# Fitting a minibinder to a Cytophagia viral A-type inclusion protein

The target is a viral A-type inclusion protein from Cytophagia, possibly just one domain of it. Its binding site is mostly helical, with methionines and aromatic rings set among charged side chains.

Target sequence: MKHLFFFFAVSVLIVNQGCNNKAEHDHHETEVSSDANGALYDEVMKIHDEVMPKMNDLYKTKEALKKQIADTPNITEEKRKELEDKISKIEAASKSMMVWMREFNPPADSLGDVVVKEYLEDQLETVKKVKENILEVMPAEKN

Starting 63-residue minibinder: MFEEARKAAIEALENGSGDLKDAAYEIFRRNSDEYGDPDDDEADEAIEEIYLQLKVIAAELAQ

Structure prediction before any mutation:
Amino acid sequence: MKHLFFFFAVSVLIVNQGCNNKAEHDHHETEVSSDANGALYDEVMKIHDEVMPKMNDLYKTKEALKKQIADTPNITEEKRKELEDKISKIEAASKSMMVWMREFNPPADSLGDVVVKEYLEDQLETVKKVKENILEVMPAEKN
Amino acid sequence: MFEEARKAAIEALENGSGDLKDAAYEIFRRNSDEYGDPDDDEADEAIEEIYLQLKVIAAELAQ
Repeated sequence: MKHLFFFFAVSVLIVNQGCNNKAEHDHHETEVSSDANGALYDEVMKIHDEVMPKMNDLYKTKEALKKQIADTPNITEEKRKELEDKISKIEAASKSMMVWMREFNPPADSLGDVVVKEYLEDQLETVKKVKENILEVMPAEKN
Repeated sequence: MFEEARKAAIEALENGSGDLKDAAYEIFRRNSDEYGDPDDDEADEAIEEIYLQLKVIAAELAQ
């Protein structure tokens, strides 16, 4: 793995010294926007945390399907293809989560709260779709 | 195993930019019963998955 990216966000605090009424107004808007991005980040991480145990469930399901193929020496071609198709769909869903994690790279806070907010909103939408893909291939629970 | 991944990311950041690949390998080893008897490709993929999880958590902690 050669693409380790170490992004150290360098926060530059600019102190305005010749100031009029705007400093008070800017302070309030910055606090509100920063708090909202924290909450949005938490929503993204909540979905990530929900998905990770499901990735393990998909792995176990895939391994059980591979074992079923291996343990059925007279398996019909139709049945073998059915099991292999299920495995392929599981692998595609798992890959979509790995791709999302590989590409997840929030912009530095120094680029501004609006840039960060738009990125996190887009990532929240994307990771929700990844979760849906994973839920579609999970084994059905018996009722 | 996700809570182990979060703890490992915190420890790596506290010890400098620790080797998240080594942490992922150690998490895989300690949870090997969750993976059955994987072949080399399956083990490599599981370790990569854990590594990516650690990377995401580390990005969150660096906020």

The binder's third helix lies against target M45, H48, M52, M98 and M101. Its first helix reaches target D49, and its second meets N56, Y59 and K60 of the target.

Every structure and binding verdict here comes from computation, with nothing measured. Each step mutates the parent sequence, meaning the best binder so far.

## The third helix and its neighbors

Is predicted binding gained or reduced with E34L and Q53S? Reduced, sharply. In the parent's second helix, E34 hydrogen-bonds to target N56 and forms a salt bridge with K60, while third-helix Q53 rests on target M52. The variant cannot be placed reliably, so the cause stays open.

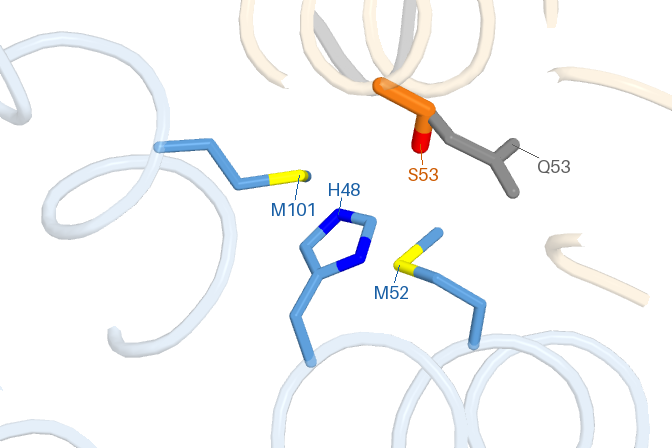
Q53S near target H48, M52 and M101, with the old side chain gray, the new one orange and target residues blue. Only one of the repeated predictions is pictured each time, with dashes for its possible hydrogen bonds; the discussion ignores those that don't recur across predictions.

Do E42Q, E49M and V56I undermine the parent's predicted binding? Yes, badly. Q42 hydrogen-bonds to target E63, removing a like-charge pairing but giving up a salt bridge to K66. M49 loses touch with target M98, and I56 with target F104. Any of these losses could contribute.

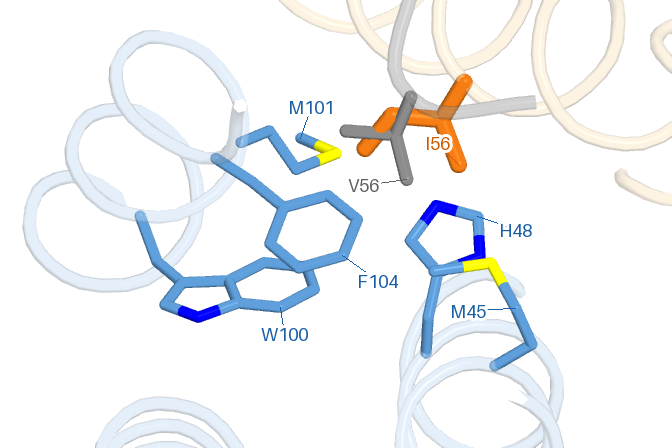
V56I among target M45, H48, M101 and F104.

Consider E45W, V56M and E60V. Do they raise, lower or preserve modelled binding? They lower it. W45 adds contact with target S94 and M56 with target W100, but V60 loses target Y41. The binder also shifts, taking its F2 off target H48 and D49, so local gains may cost packing elsewhere.

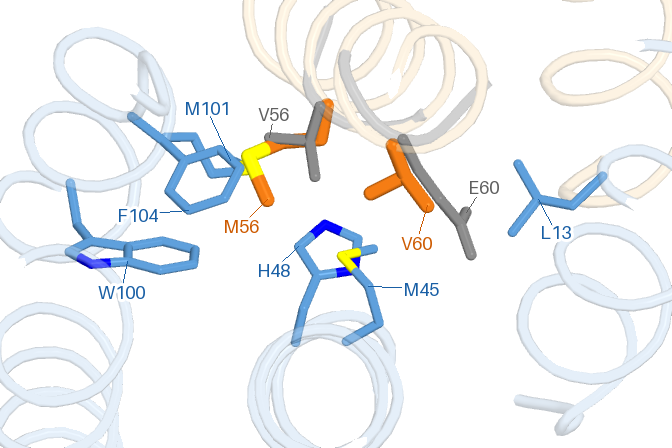
V56M and E60V near target M45, H48, W100 and F104.

Do L52F, K55S and E60Y make the binder less effective in the prediction? Yes, far less. The parent's L52 nestles against target M98, M101 and R102, its K55 hydrogen-bonds to the R102 backbone, and its E60 lies on target Y41 and M45. No dependable structure emerges to separate the mutations' effects.

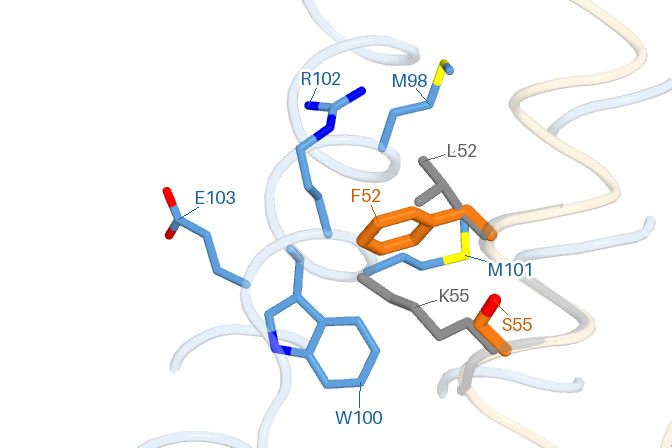
L52F and K55S beside target M98, M101 and R102.

Is the P38M, V56T variant's expected binding stronger or weaker? Much weaker, with no trustworthy placement. The binder's loop residue P38 only grazes target Y59, whereas V56 sits among target M45, H48, M101 and F104. Threonine's hydroxyl may suit that largely greasy pocket poorly, though losing proline could also alter the loop.

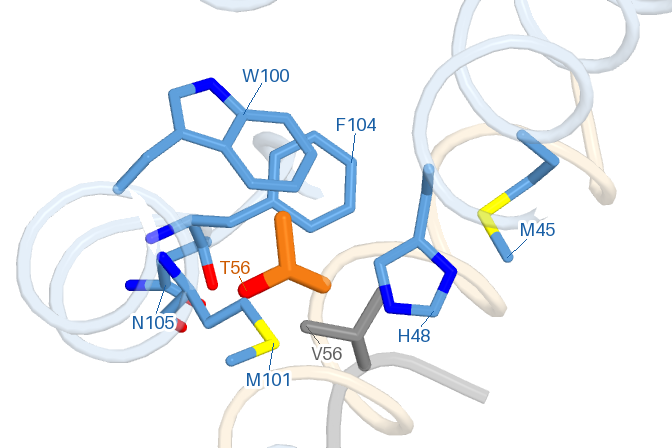
V56T with target M45, H48, M101 and F104.

True or false: E42D, Q53F and V56S would beat the parent's predicted binding. False, they fall far short. Aspartate shortens the side chain paired with target K66, phenylalanine adds bulk beside target M52, and serine offers the pocket little nonpolar surface. With the binder's position uncertain, these are only possible causes.

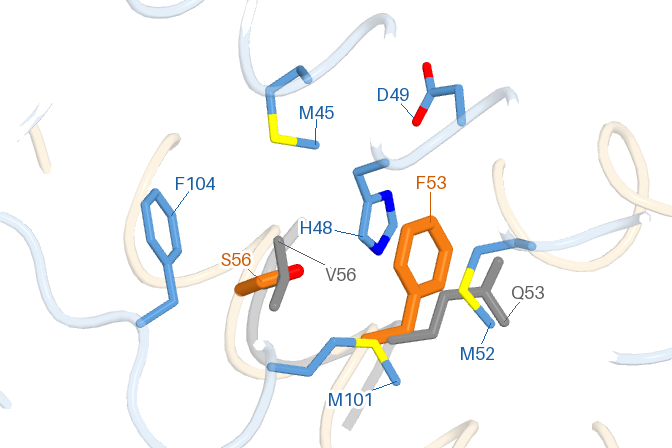
V56S and Q53F near target M45, H48, M52 and F104.

## The flanking salt bridges

Is computed binding gained or reduced with R6K and E48Q? Greatly reduced. Binder R6 pairs with target D49, and binder E48 with target R102. Lysine keeps the charge with a different reach, while glutamine drops it. Disturbed salt bridges are plausible, but there is no reliable complex to check.

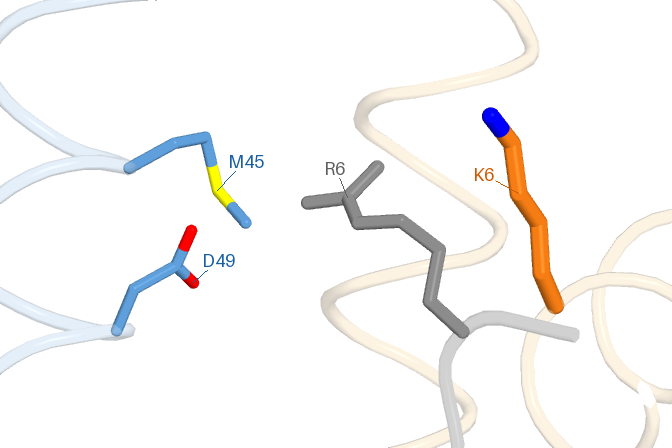
R6K beside target M45 and D49.

Do F2H, E34Y and E48I undermine the parent's modelled grip? Yes, severely, leaving no clear binding arrangement. Histidine is more polar than F2, which covers target H48, D49 and M52. The other mutations remove the charges that pair with target K60 and R102.

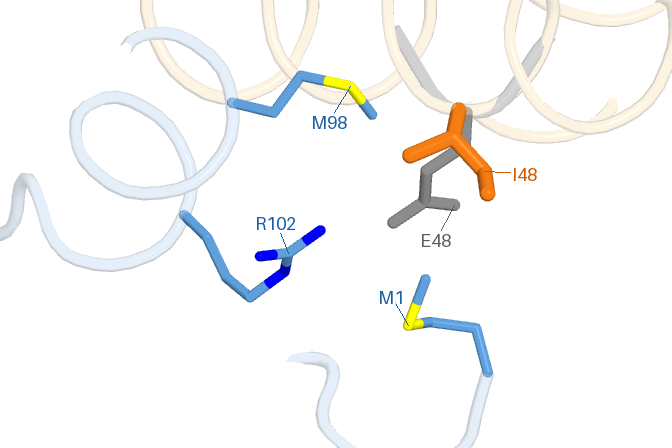
E48I near target M98 and R102.

## Along the third helix

Consider D41A, K55R and E60Y. Do they raise, lower or preserve predicted binding? They raise it, and this variant becomes the parent sequence. R55 hydrogen-bonds to the target backbone at M101 as well as R102. Y60 keeps the packing against target Y41 and M45, and replaces a likely repulsion from D42 with a hydrogen bond. Binder position 41 makes no lasting contact either way. Both new bonds may help, but neither is tested alone.

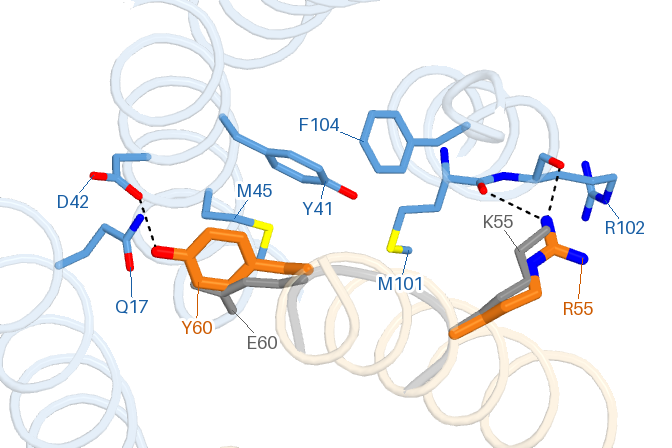
E60Y and K55R with target Y41, D42, M45, M101 and R102.

Do E34L, E49M and Q53S render the binder less effective? No, it is predicted to be about equally effective, and the parent stays. L34 merely brushes the target, as E34 now does, and M49 keeps glutamate's contacts with target M52, M55 and M98. S53 adds a hydrogen bond to target H48, without an evident net benefit.

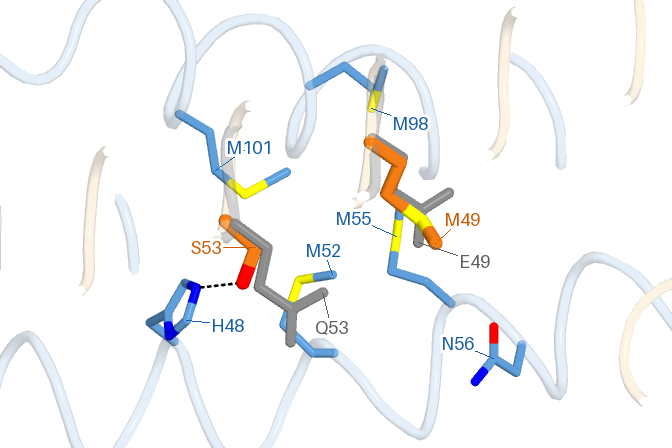
E49M and Q53S against target H48, M52, M55 and M98.

Which word fits predicted binding with E3Q, E49H and Q53H: stronger or weaker? Weaker, by a wide margin. Binder E3 has no regular partner, but E49 and Q53 both lean on target M52. Histidine rings may fit there less easily than flexible chains, though the complex is too uncertain to tell.

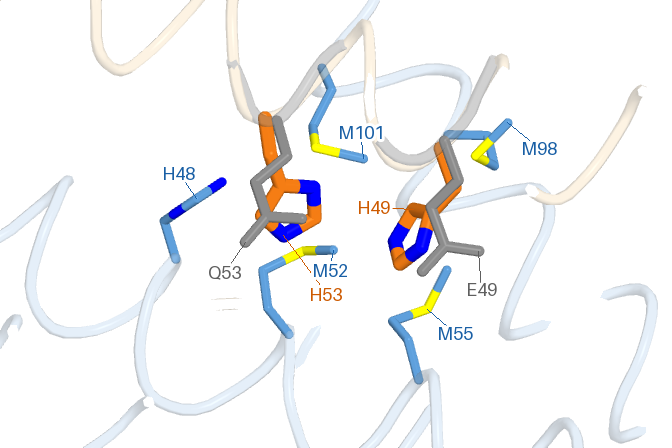
E49H and Q53H near target H48, M52, M55 and M98.

True or false: E49Q, Q53D and Y60K would outperform the parent. False, computed binding is far worse, with no settled orientation. Lysine could complement target D42, but it removes the ring lying on target Y41 and M45. Meanwhile, D53 brings a charge beside target M52, and Q49 removes one.

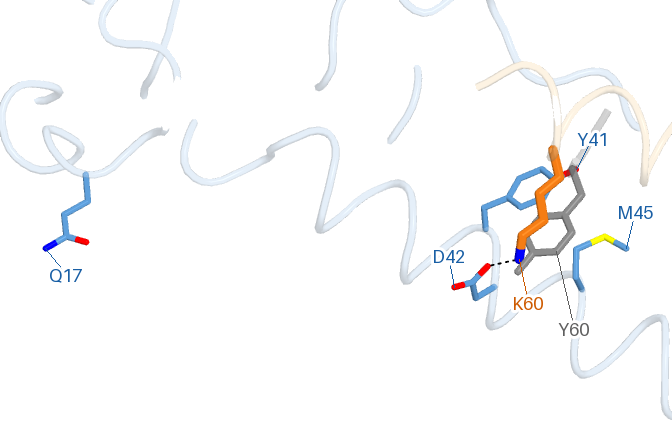
Y60K beside target Y41, D42 and M45.

## The edges of the site

Is expected binding gained or reduced with F2H and R55T? Heavily reduced. The parent's F2 covers target D49, M52 and P53, and threonine is probably too short to reach the target backbone as R55 does. Without a credible bound structure, neither mutation can be singled out.

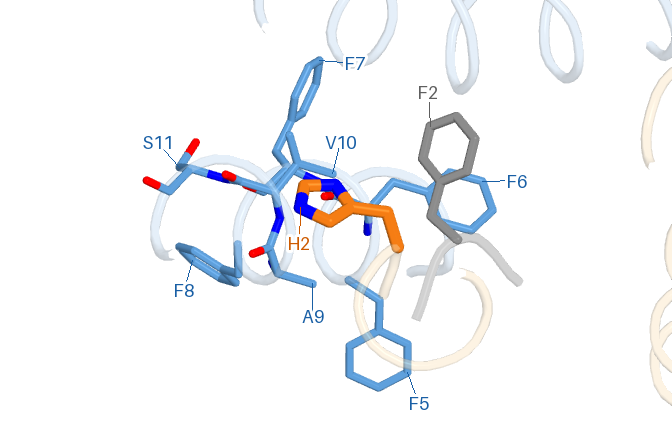
F2H with target residues F5 through S11.

Do S32I, E42Q and E49M undermine predicted binding? No, the variant keeps pace, though it is not carried forward. Binder position 32 has no consistent target contact, and M49 retains the same methionine neighbors. Q42 again trades the salt bridge with target K66 for a hydrogen bond to E63.

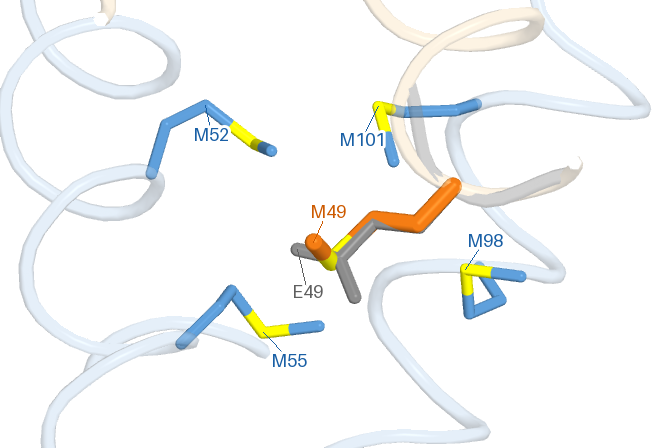
E49M among target M52, M55, M98 and M101.

Consider F2Y, R55Q and Y60F. Do they raise, lower or preserve computed binding? They lower it steeply, and no convincing fit emerges. F60 lacks tyrosine's hydroxyl, the likely donor to target D42. Q55 has less reach toward the target backbone, and Y2 adds a hydroxyl near target M52. Any of them might matter.

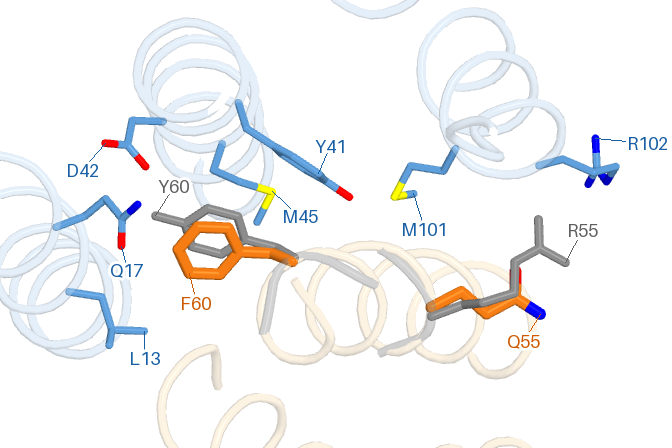
Y60F and R55Q near target Y41, D42, M101 and R102.

Do E34L and E42Q make the binder less effective? No, it is predicted to be more effective, and both join the parent sequence. Where E34 only skims the target, L34 makes a backbone hydrogen bond with target N56. Neutral Q42 bonds to target E63, which glutamate probably repels. Each mutation has appeared in a tie alongside E49M and another change, so those companions may have masked a benefit.

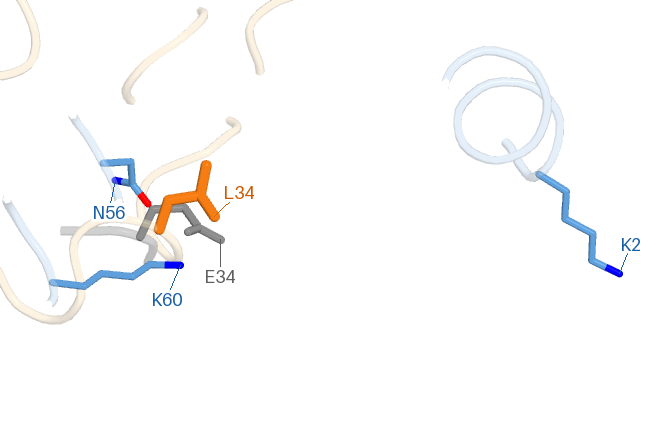
E34L beside target N56 and K60.

## The pocket beside target H48

Is modelled binding stronger or weaker with N15E and V56I? Far weaker, with no reliable placement. Binder N15 has no stable target contact, while V56 sits among target M45, H48, W100, M101 and F104. Isoleucine is only slightly larger, and the contacts do not explain the drop.

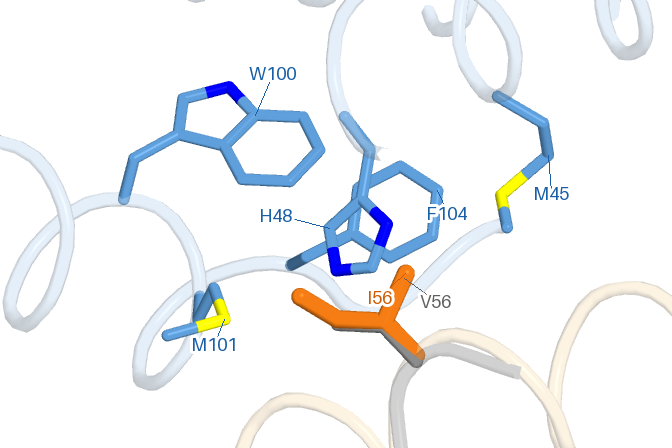
V56I near target M45, H48, W100, M101 and F104.

True or false: A5I, Q53S and V56I would outperform the parent in predicted binding. True, and all three are kept. I56 retains valine's pocket contacts, S53 adds a hydrogen bond to target H48, and I5 lightly touches target M52. The binder shifts, bringing its F2 and I57 onto H48, although Y60 loses a backbone hydrogen bond with target Y41. Whether isoleucine suits position 56 seems to depend on the accompanying mutations.

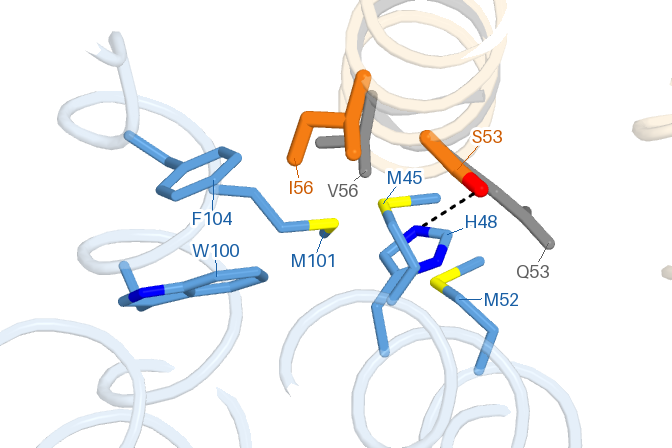
V56I and Q53S with target M45, H48, M52 and M101.

## The whole interface

That last variant is the best overall, with far better predicted binding than the start. It carries A5I, E34L, D41A, E42Q, Q53S, K55R, V56I and E60Y.

Final sequence: MFEEIRKAAIEALENGSGDLKDAAYEIFRRNSDLYGDPDDAQADEAIEEIYLSLRIIAAYLAQ

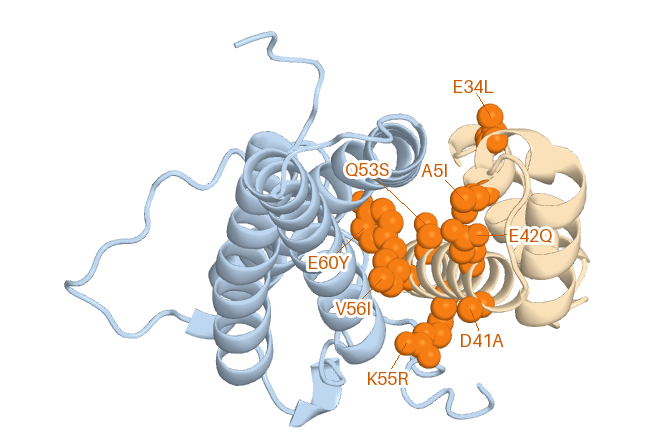
The final complex, with the target pale blue, the binder pale orange and side chains that differ from the start as orange spheres.

## What this target wants

Since every step combines mutations, preferences at single positions are inferences. The predictions favor a nonpolar core: binder L52 on target M98 and M101, valine or, in a suitable background, isoleucine at 56 in the pocket by target M45 and F104, and binder F2 over target M52. Binder position 49 accepts flexible glutamate or methionine.

Around that core, they favor hydrogen-bonding side chains: Y60 for target D42, R55 for the target's R102 backbone, small S53 for target H48 and neutral Q42 for target E63, the last accompanied by L34. Binder R6 and E48 keep their salt bridges to target D49 and R102.

The changes to avoid appear only in variants predicted to bind worse: serine or threonine at binder position 56, rings or aspartate at 53, shorter side chains at 55, more polar rings at 2, and replacements for R6, E48 or Y60.